Interviewer: The target is a DGC domain protein from Clostridia, with this sequence: MFENNKSVLCLVTCPGGSNVSLLAYKAATLLEKEGNGKFVRLGGEQFKEKDLKRLADAAKYAKQWVLIEGCIKGCGKKVLDGAGIEVDKHFLVTSLGIERENKIDYTDEELEQVLTAIKAMLD

The starting antibody Fv is: VH: EVQLVQSGAEVKKPGSSVKVSCKASGGTFSSLVTSWVRQAPGQGLEWMGGIVRVLDKTNYAQKFQGRVTITADESTSTAYMELSSLRSEDTAVYYCARLDSSQFSVDIWGQGTLVTVSS VL: NFMLTQPHSVSESPGKTVTISCTRSSGSISNNNIYWYQQRPGSAPTTVIYRNDDRPSGVPDRFSGSIDSSSNSASLTISGLKTEDEADYYCQSIRLLKLIEVFGGGTKLTVL

Modelled complex:
């Protein structure tokens, strides 16, 4: 298997205050650390000029865009759509049956489940 | 509180050029995108082009490529659109608009500038 | 590039509900945000819907937007129709990094 395209795979999430948004953010961070892509960090629901610049810089090398969101109500899809970036793969943490709660807490088991699912999607 | 004020109506001959100004007042010209949109009599809105200040990038609709030039002057908070080689079908109201970067929608429109192209 | 197609005109009575469609010619409607503008005669357009279904402050909640992937279209719905809603309505898509904007052809809403 060739790994030559993983460095051009951009991971995007939109930070939030829910358990599922934190799982998405942490998963994107760990995937980048493991060499599974570059995590383009956005500043939150309030899209700003620095976020546009980060997306523009990533667009110069990105071959795939992977959006990782907590739930369907996340801001990330609208931000990428507004920028005109077509999402190649879209993952929702709630698709694994993890309930969205307004808390900053999650379990190691939940994170491992999310990571495993995203890695399977990327293959 | 922020307004976009455009230059006044113009009457032009075919083959000439027009340059329309769009000045931001009552605030800063810090909007992410300035767009130019025209509307011929009885017709719909037609995007002409725009400028993204933070990316130092300008782009034009293919229909106007080669005839339109969009610039901006930050020191005067003024954007400009110049259309050359005018034809009678270029008779239209020309709007400038600011795109709200947080919502990616036009939040402020100028009042419009009527450009009439006739012999 | 793609086109956004709107019906040329729609009409409905006061108090009723009208829906204006905006159909994308190529690529998925879900790939871009859709914006809706109202234009009264002699005036510049104003925003009534942004990012598919969000409403600016001051726009009545009887204005709503939606996306339908199966028909590859967006819709503006105006319920409790008022005579003041009579205007032209345009949908728009923006691709900010390419700095490309696409307008629909516009729909004249008549309130009878």
């Amino acid at each position: 298997m060739f790994e030559n395209n993983k460095s051009v795979l951009c991971l995007v999430t939109c930070p939030g205050g829910s358990n599922v948004s934190l799982l998405a953010y942490k998963a994107a961070t760990l995937l980048e650390k493991e060499g599974n892509g570059k995590f383009v960090r956005l500043g939150g629901e309030q899209f700003k000029e620095k976020d546009l610049k980060r997306l523009a810089d990533a667009a110069k090398y990105a071959k795939q865009w992977v959006l990782i969101e907590g739930c369907i109500k996340g801001c990330g899809k609208k931000v990428l759509d507004g920028a005109g970036i077509e999402v190649d793969k879209h993952f929702l943490v709630t698709s694994l049956g993890i309930e969205r709660e307004n808390k900053i807490d999650y379990t190691d088991e939940e994170l491992e489940q999310v990571l495993t699912a995203i890695k399977a999607m990327l293959d | 509180e922020v307004q976009l004020v455009q230059s006044g109506a113009e009457v032009k001959k075919p083959g000439s050029s027009v340059k329309v100004s769009c000045k931001a007042s009552g605030g800063t010209f810090s909007s992410l995108v300035t767009s130019w949109v025209r509307q011929a009599p009885g017709q719909g809105l037609e995007w002409m082009g725009g400028i993204v200040r933070v990316l130092d990038k300008t782009n034009y609709a293919q229909k106007f490529q080669g005839r339109v030039t969009i610039t901006a002057d930050e020191s005067t908070s003024t954007a400009y659109m110049e259309l050359s080689s005018l034809r009678s079908e270029d008779t239209a109201v020309y709007y400038c608009a600011r795109l709200d970067s947080s919502q990616f929608s036009v939040d402020i429109w100028g009042q419009g500038t009527l450009v009439t192209v006739s012999s | 590039n793609f086109m956004l197609t709107q019906p040329h005109s729609v009409s409905e009575s006061p108090g009723k509900t009208v829906t204006i469609s905006c159909t994308r010619s190529s690529g998925s409607i879900s790939n871009n945000n859709i914006y809706w503008y109202q234009q009264r005669p002699g005036s510049a357009p104003t925003t009534v819907i942004y990012r598919n279904d969000d409403r600016p402050s001051g726009v009545p909640d009887r204005f709503s937007g939606s996306i339908d992937s199966s028909s590859n279209s967006a819709s503006l719905t105006i319920s409790g129709l008022k005579t003041e809603d009579e205007a032209d309505y345009y949908c728009q898509s923006i691709r900010l990094l390419k700095l490309i904007e696409v307008f629909g052809g516009g729909t004249k809403l008549t309130v009878l």

Designer: Everything said here about binding, structures and outcomes alike, comes from computational prediction rather than measurement.

Interviewer: With residues numbered sequentially along each chain, the first mutant is VL N33H. What does the asparagine touch, and how does histidine compare?

Designer: VL N33 hydrogen-bonds to the backbone of target K78 and rests against target D81. The mutant is a far poorer predicted binder, so the starting design remains the incumbent. The model cannot place the mutant with confidence. Perhaps the larger ring cannot make the same backbone bond in the space available.

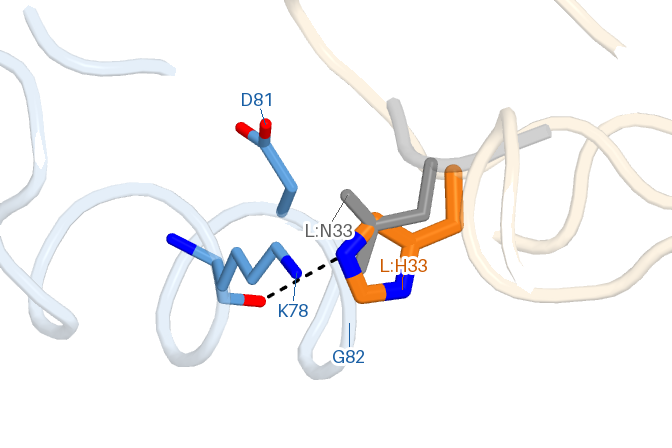
VL N33H beside target K78, D81 and G82, with the old side chain gray, the new one orange and the target residues blue. These views use one predicted model apiece and draw its polar contacts as dashes; the text goes by what most predictions agree on, which may be fewer bonds.

Interviewer: What about VL N31S?

Designer: VL N31 lies against target E86 and hydrogen-bonds to it. The mutation is predicted to be neutral and is not kept. Serine loses that contact and only grazes target D81, which suggests that the bond to E86 contributes little.

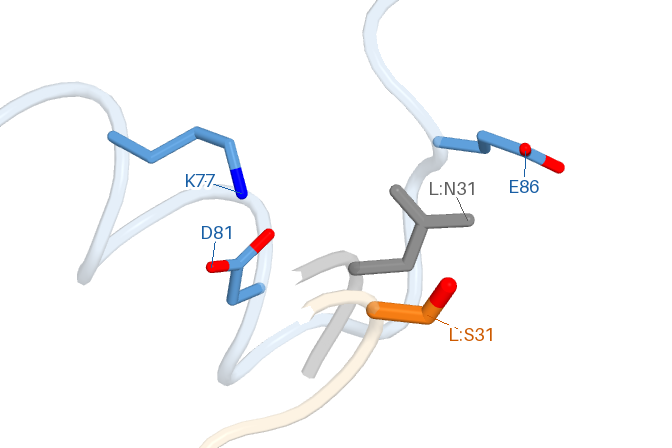
VL N31S with target K77, D81 and E86.

Interviewer: How does VH V54Y + VL S30E fare?

Designer: VH V54 sits against target E49, and VL S30 hydrogen-bonds through its backbone to target K77. This pair scores far below the incumbent and is dropped. No reliable pose emerges. Tyrosine may be too bulky, or glutamate may be repelled by acidic target residues such as D81, but the two effects cannot be separated.

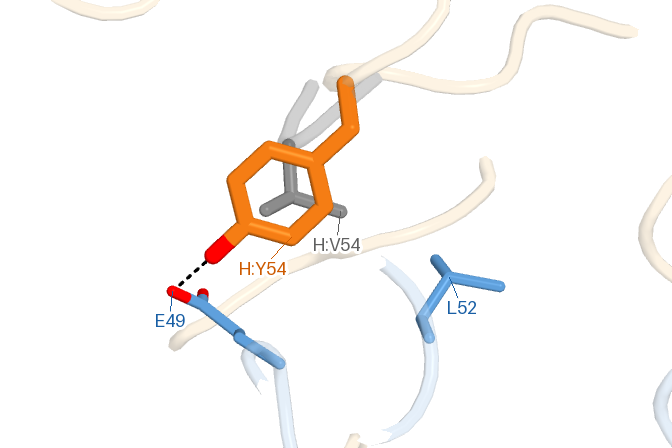
VH V54Y with target E49 and L52.

Interviewer: And VH F104I, in the third heavy-chain loop?

Designer: The phenylalanine contacts target F47, V79 and G82. By the model, the mutant is about as likely to bind as the incumbent, which stays. Isoleucine holds on to target F47 alone, while VH R53 gains a salt bridge with target E49. Either the ring matters little or the new bridge offsets its loss.

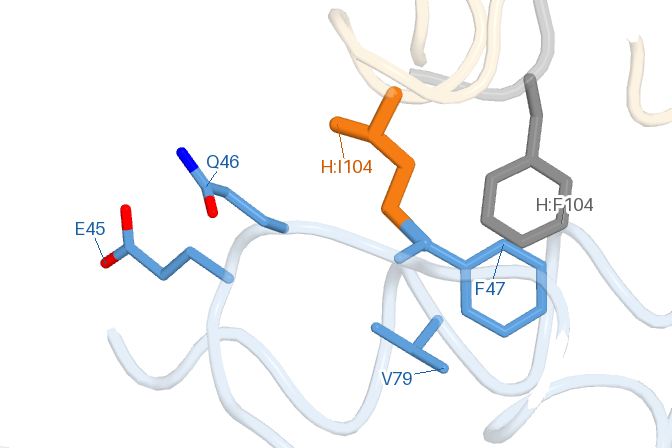
VH F104I with target E45, Q46, F47 and V79, the old binder laid onto the new pose.

Interviewer: What happens with VH V54I + VL S30F?

Designer: Again the valine touches target E49, and the serine's backbone bonds to target K77. The pair is predicted to be deleterious and is set aside. Its placement is too uncertain to read contacts from. Both mutants at these positions enlarge both side chains, so crowding is plausible, though either site could be responsible.

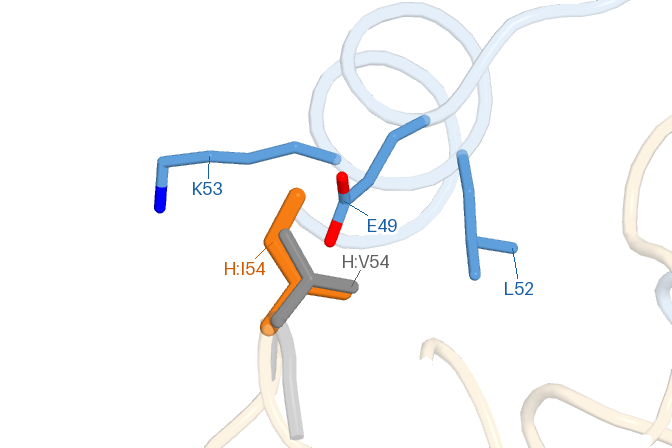
VH V54I with target E49, L52 and K53.

Interviewer: What does VL D54F do?

Designer: VL D54 forms a salt bridge with target K78. With phenylalanine there, the design is far less likely to bind, by the model, and the aspartate stays. The prediction settles on no trustworthy arrangement. A likely reason is that the lysine loses a negative partner and faces a bulky nonpolar ring instead.

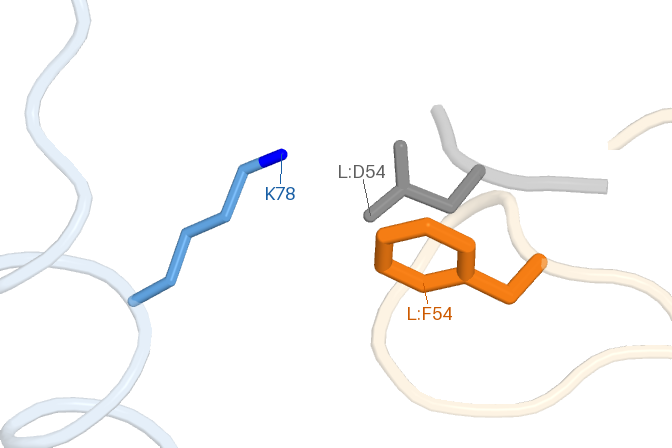
VL D54F with target K78.

Interviewer: How about VH F104T + VL N32K?

Designer: VH F104 lies against target F47, V79 and G82, while VL N32 just brushes target D81 and G84. The mutant scores about level with the incumbent and is not adopted. Threonine only skims target Q46, and lysine target D81. VL L96 picks up target F47, VL N31 stops packing against target E86, and VL R51 no longer has its positive charge near target K78. These shifts may balance out, and the phenylalanine again looks dispensable.

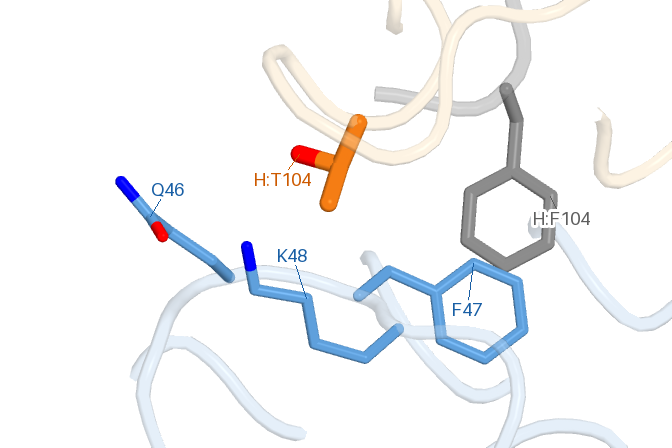
VH F104T with target Q46, F47 and K48, the old binder superimposed on the new pose.

Interviewer: VL R51E reverses a charge. What follows?

Designer: VL R51 leans on target K78 and bonds to it through the arginine's own backbone, with the two positive charges close together. The reversal is predicted to be neutral, so arginine remains. Glutamate keeps the packing and the backbone bond, and VH S30 gains a hydrogen bond to target E49. Removing the apparent repulsion brings no clear gain, so charge seems unimportant at this position.

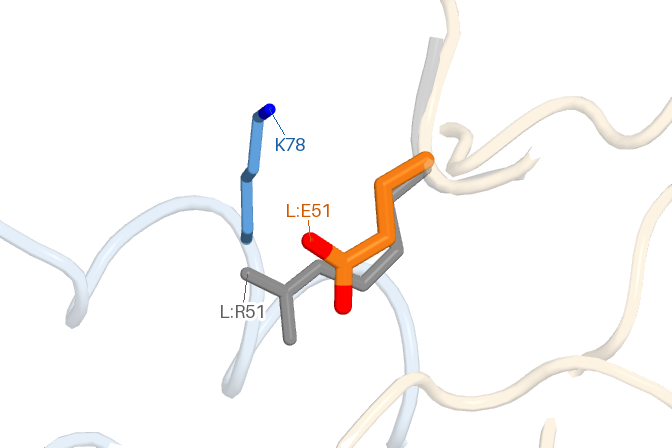
VL R51E with target K78.

Interviewer: What comes of VH S105N + VL N32L?

Designer: VH S105 has no consistent contact with the target, and VL N32 grazes target D81 and G84. This mutant is a far better predicted binder and becomes the incumbent. Yet the new asparagine only brushes target F47, the leucine only brushes target D81, and VL L97 loses its contact with target L55. These contacts do not explain the gain, and neither mutation can be credited alone.

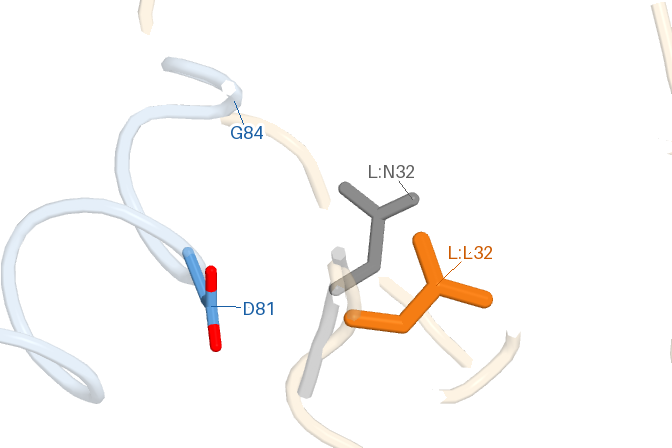
VL N32L with target D81 and G84.

Interviewer: On that background, what does VH V33L do?

Designer: VH V33 does not steadily engage the target. Predicted binding is essentially unchanged, and valine is retained. Leucine makes no lasting contact either, while VH L55 loses touch with target A56. The extra bulk apparently finds nothing useful to reach.

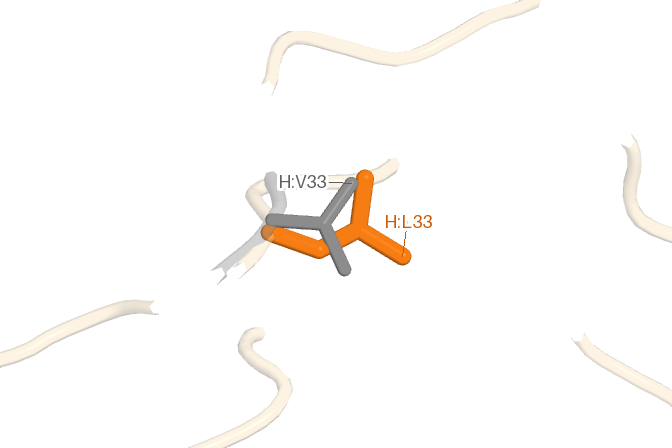
VH V33L, with no target residue near enough to draw.

Interviewer: And VH F104E + VL L99V?

Designer: In the incumbent, VH F104 no longer holds a stable target contact, and VL L99 has none either. The pair is predicted to be beneficial, and both mutations are carried forward. Glutamate lightly touches target Q46, and valine stays out of regular contact. Elsewhere, the backbone of VH S101 now hydrogen-bonds to target K48, and VL R51 bonds to the backbone of target E45. The loops may settle better against this stretch of the target, though which mutation is responsible is unresolved.

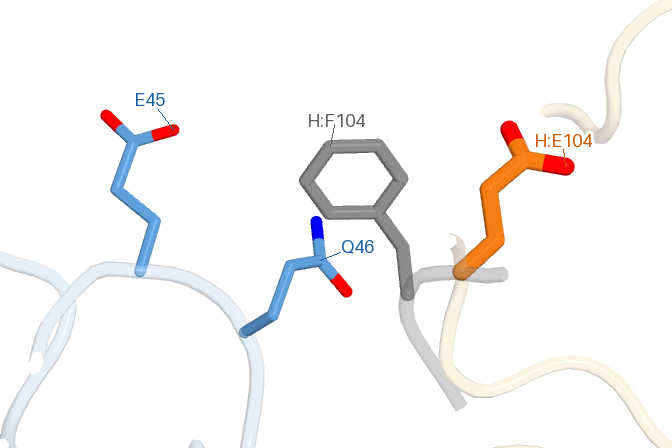
VH F104E with target E45 and Q46.

Interviewer: How does VL L32R + VL D53N compare?

Designer: VL L32 skims target D81, and VL D53 makes a salt bridge with target K78. The mutant scores below the incumbent and is discarded. Arginine makes only glancing contact with target D81 and G84, while asparagine replaces the salt bridge with a hydrogen bond. Weaker attraction to the lysine would fit the VL D54F result, but the arginine could share the blame.

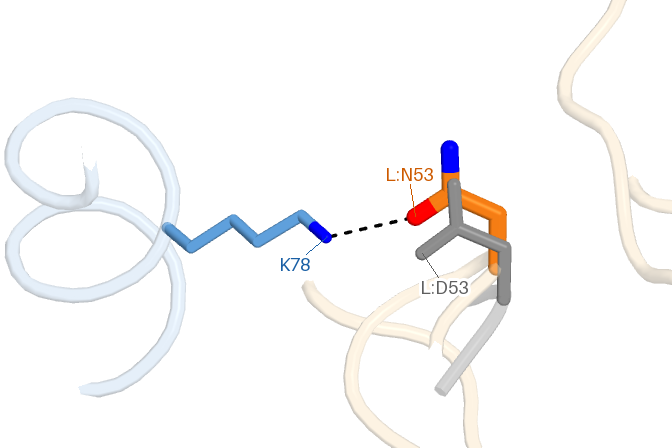
VL D53N with target K78.

Interviewer: What about VH N105Q + VL L32I?

Designer: In the current incumbent, VH N105 rests against target F47 and hydrogen-bonds to its backbone, while VL L32 grazes target D81. The model finds this mutant neither more nor less likely to bind, so the incumbent stands. Both replacements preserve those contacts, suggesting that either amide can serve at VH 105. VH S30 gains a bond to target E49, but the bonds from VH S101 to target K48 and from VL R51 to target E45 disappear, as does the contact of VL L96 with target F47.

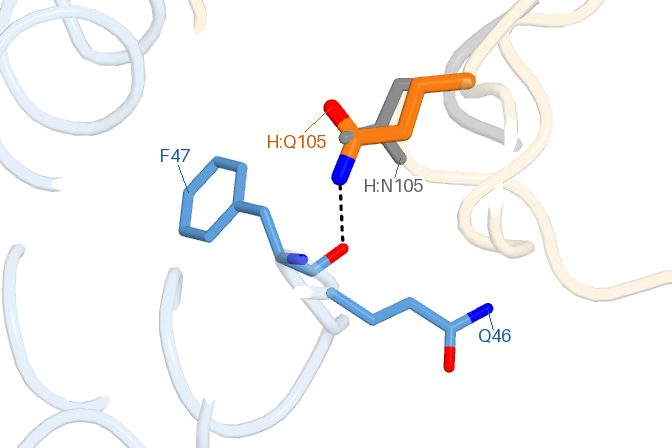
VH N105Q with target Q46 and F47.

Interviewer: What is the effect of VL R51Q?

Designer: The arginine now bonds to the backbone of target E45, besides its packing and backbone bond with target K78. Glutamine scores about the same and is not taken up. It loses the E45 bond but keeps the K78 contacts, while VH S30 bonds to target E49 and VL N33 meets target G82. Positive, negative and neutral residues all seem tolerated here, probably because a backbone bond does not need a particular side chain.

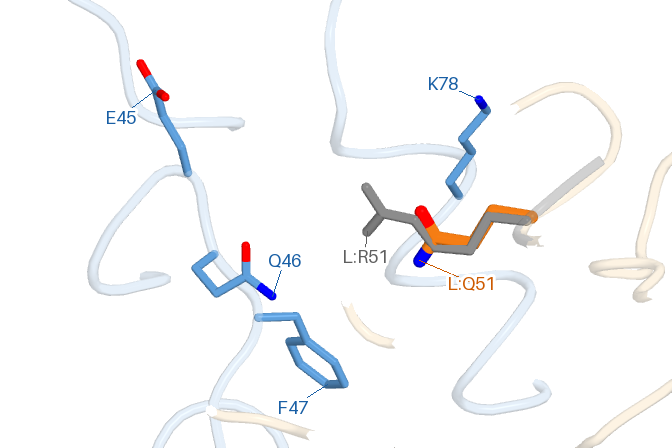
VL R51Q with target E45, Q46, F47 and K78.

Interviewer: And the same exchange in another loop, VL R95Q?

Designer: VL R95 lies over target G84. The mutation is neutral in the prediction, leaving the incumbent in place. Glutamine covers the same glycine, so this contact probably depends on simple packing more than on charge.

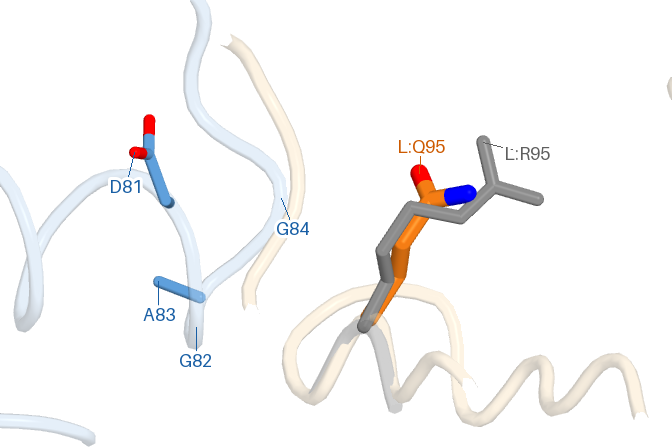
VL R95Q with target D81, G82, A83 and G84.

Interviewer: How does VH D107M turn out?

Designer: VH D107 has no persistent contact with the target. The mutant is more likely to bind, by the model, and takes over as the incumbent. Methionine has no such contact either, so the interface offers no direct explanation. An effect on the loop's shape or charge is possible, but that is conjecture.

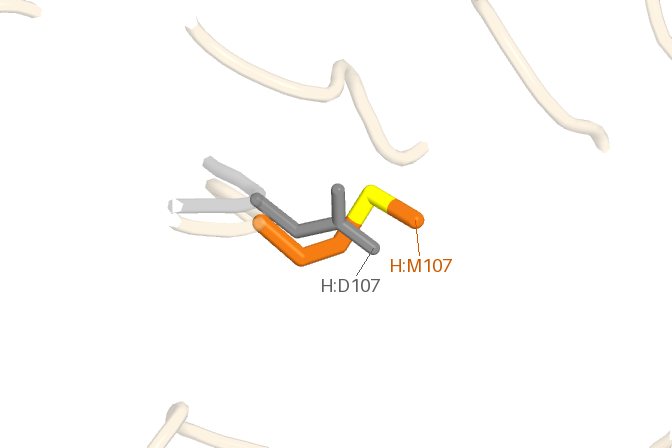
VH D107M, with no target residue close enough to show.

Interviewer: Which design comes out best overall?

Designer: The one carrying VH F104E + VH S105N + VH D107M + VL N32L + VL L99V. It is a far better predicted binder than the start, and its interface is modelled with confidence. Its sequence is: VH: EVQLVQSGAEVKKPGSSVKVSCKASGGTFSSLVTSWVRQAPGQGLEWMGGIVRVLDKTNYAQKFQGRVTITADESTSTAYMELSSLRSEDTAVYYCARLDSSQENVMIWGQGTLVTVSS VL: NFMLTQPHSVSESPGKTVTISCTRSSGSISNLNIYWYQQRPGSAPTTVIYRNDDRPSGVPDRFSGSIDSSSNSASLTISGLKTEDEADYYCQSIRLLKVIEVFGGGTKLTVL

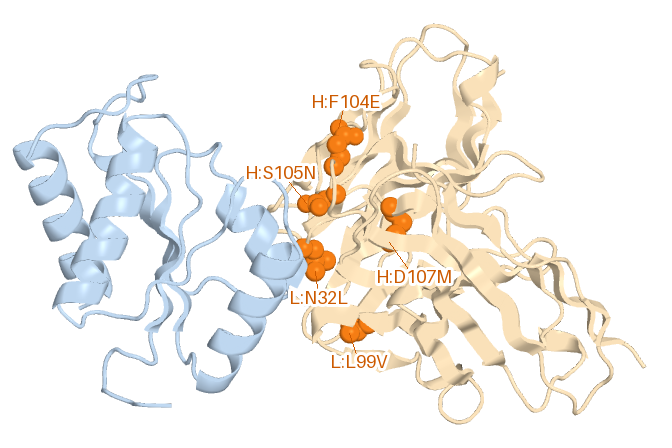
The whole final complex, with the target pale blue, the binder pale orange and the side chains that differ from the start as orange spheres.

Interviewer: So what does this target want from a binder?

Designer: The predictions favor acidic side chains at VL 53 and VL 54, paired with K78 on a target helix, and a compact asparagine at VL 33 bonding to that lysine's backbone. At VH 105 they favor an amide, asparagine or glutamine, that lies against target F47 and bonds to its backbone.

Nonpolar residues carry much of the remaining modelled interface. VH L32, VH V54, VH L55, VL L96 and VL L97 gather around target L52, and those light-chain leucines also make backbone-to-backbone bonds with target A83. VH R53 pairs with target E49. Of these binder positions only VH 54 is varied, so the case for the others rests on the structure alone.

The predictions also favor methionine at VH 107, and the pairs VH S105N + VL N32L and VH F104E + VL L99V, although most of these residues hardly contact the target. VL 31, VL 51 and VL 95 tolerate the polar replacements tried, and VH 104 needs no aromatic ring. What the predictions disfavor is histidine at VL 33, enlarging VH 54 and VL 30 together, and mutants that take an acidic partner away from target K78.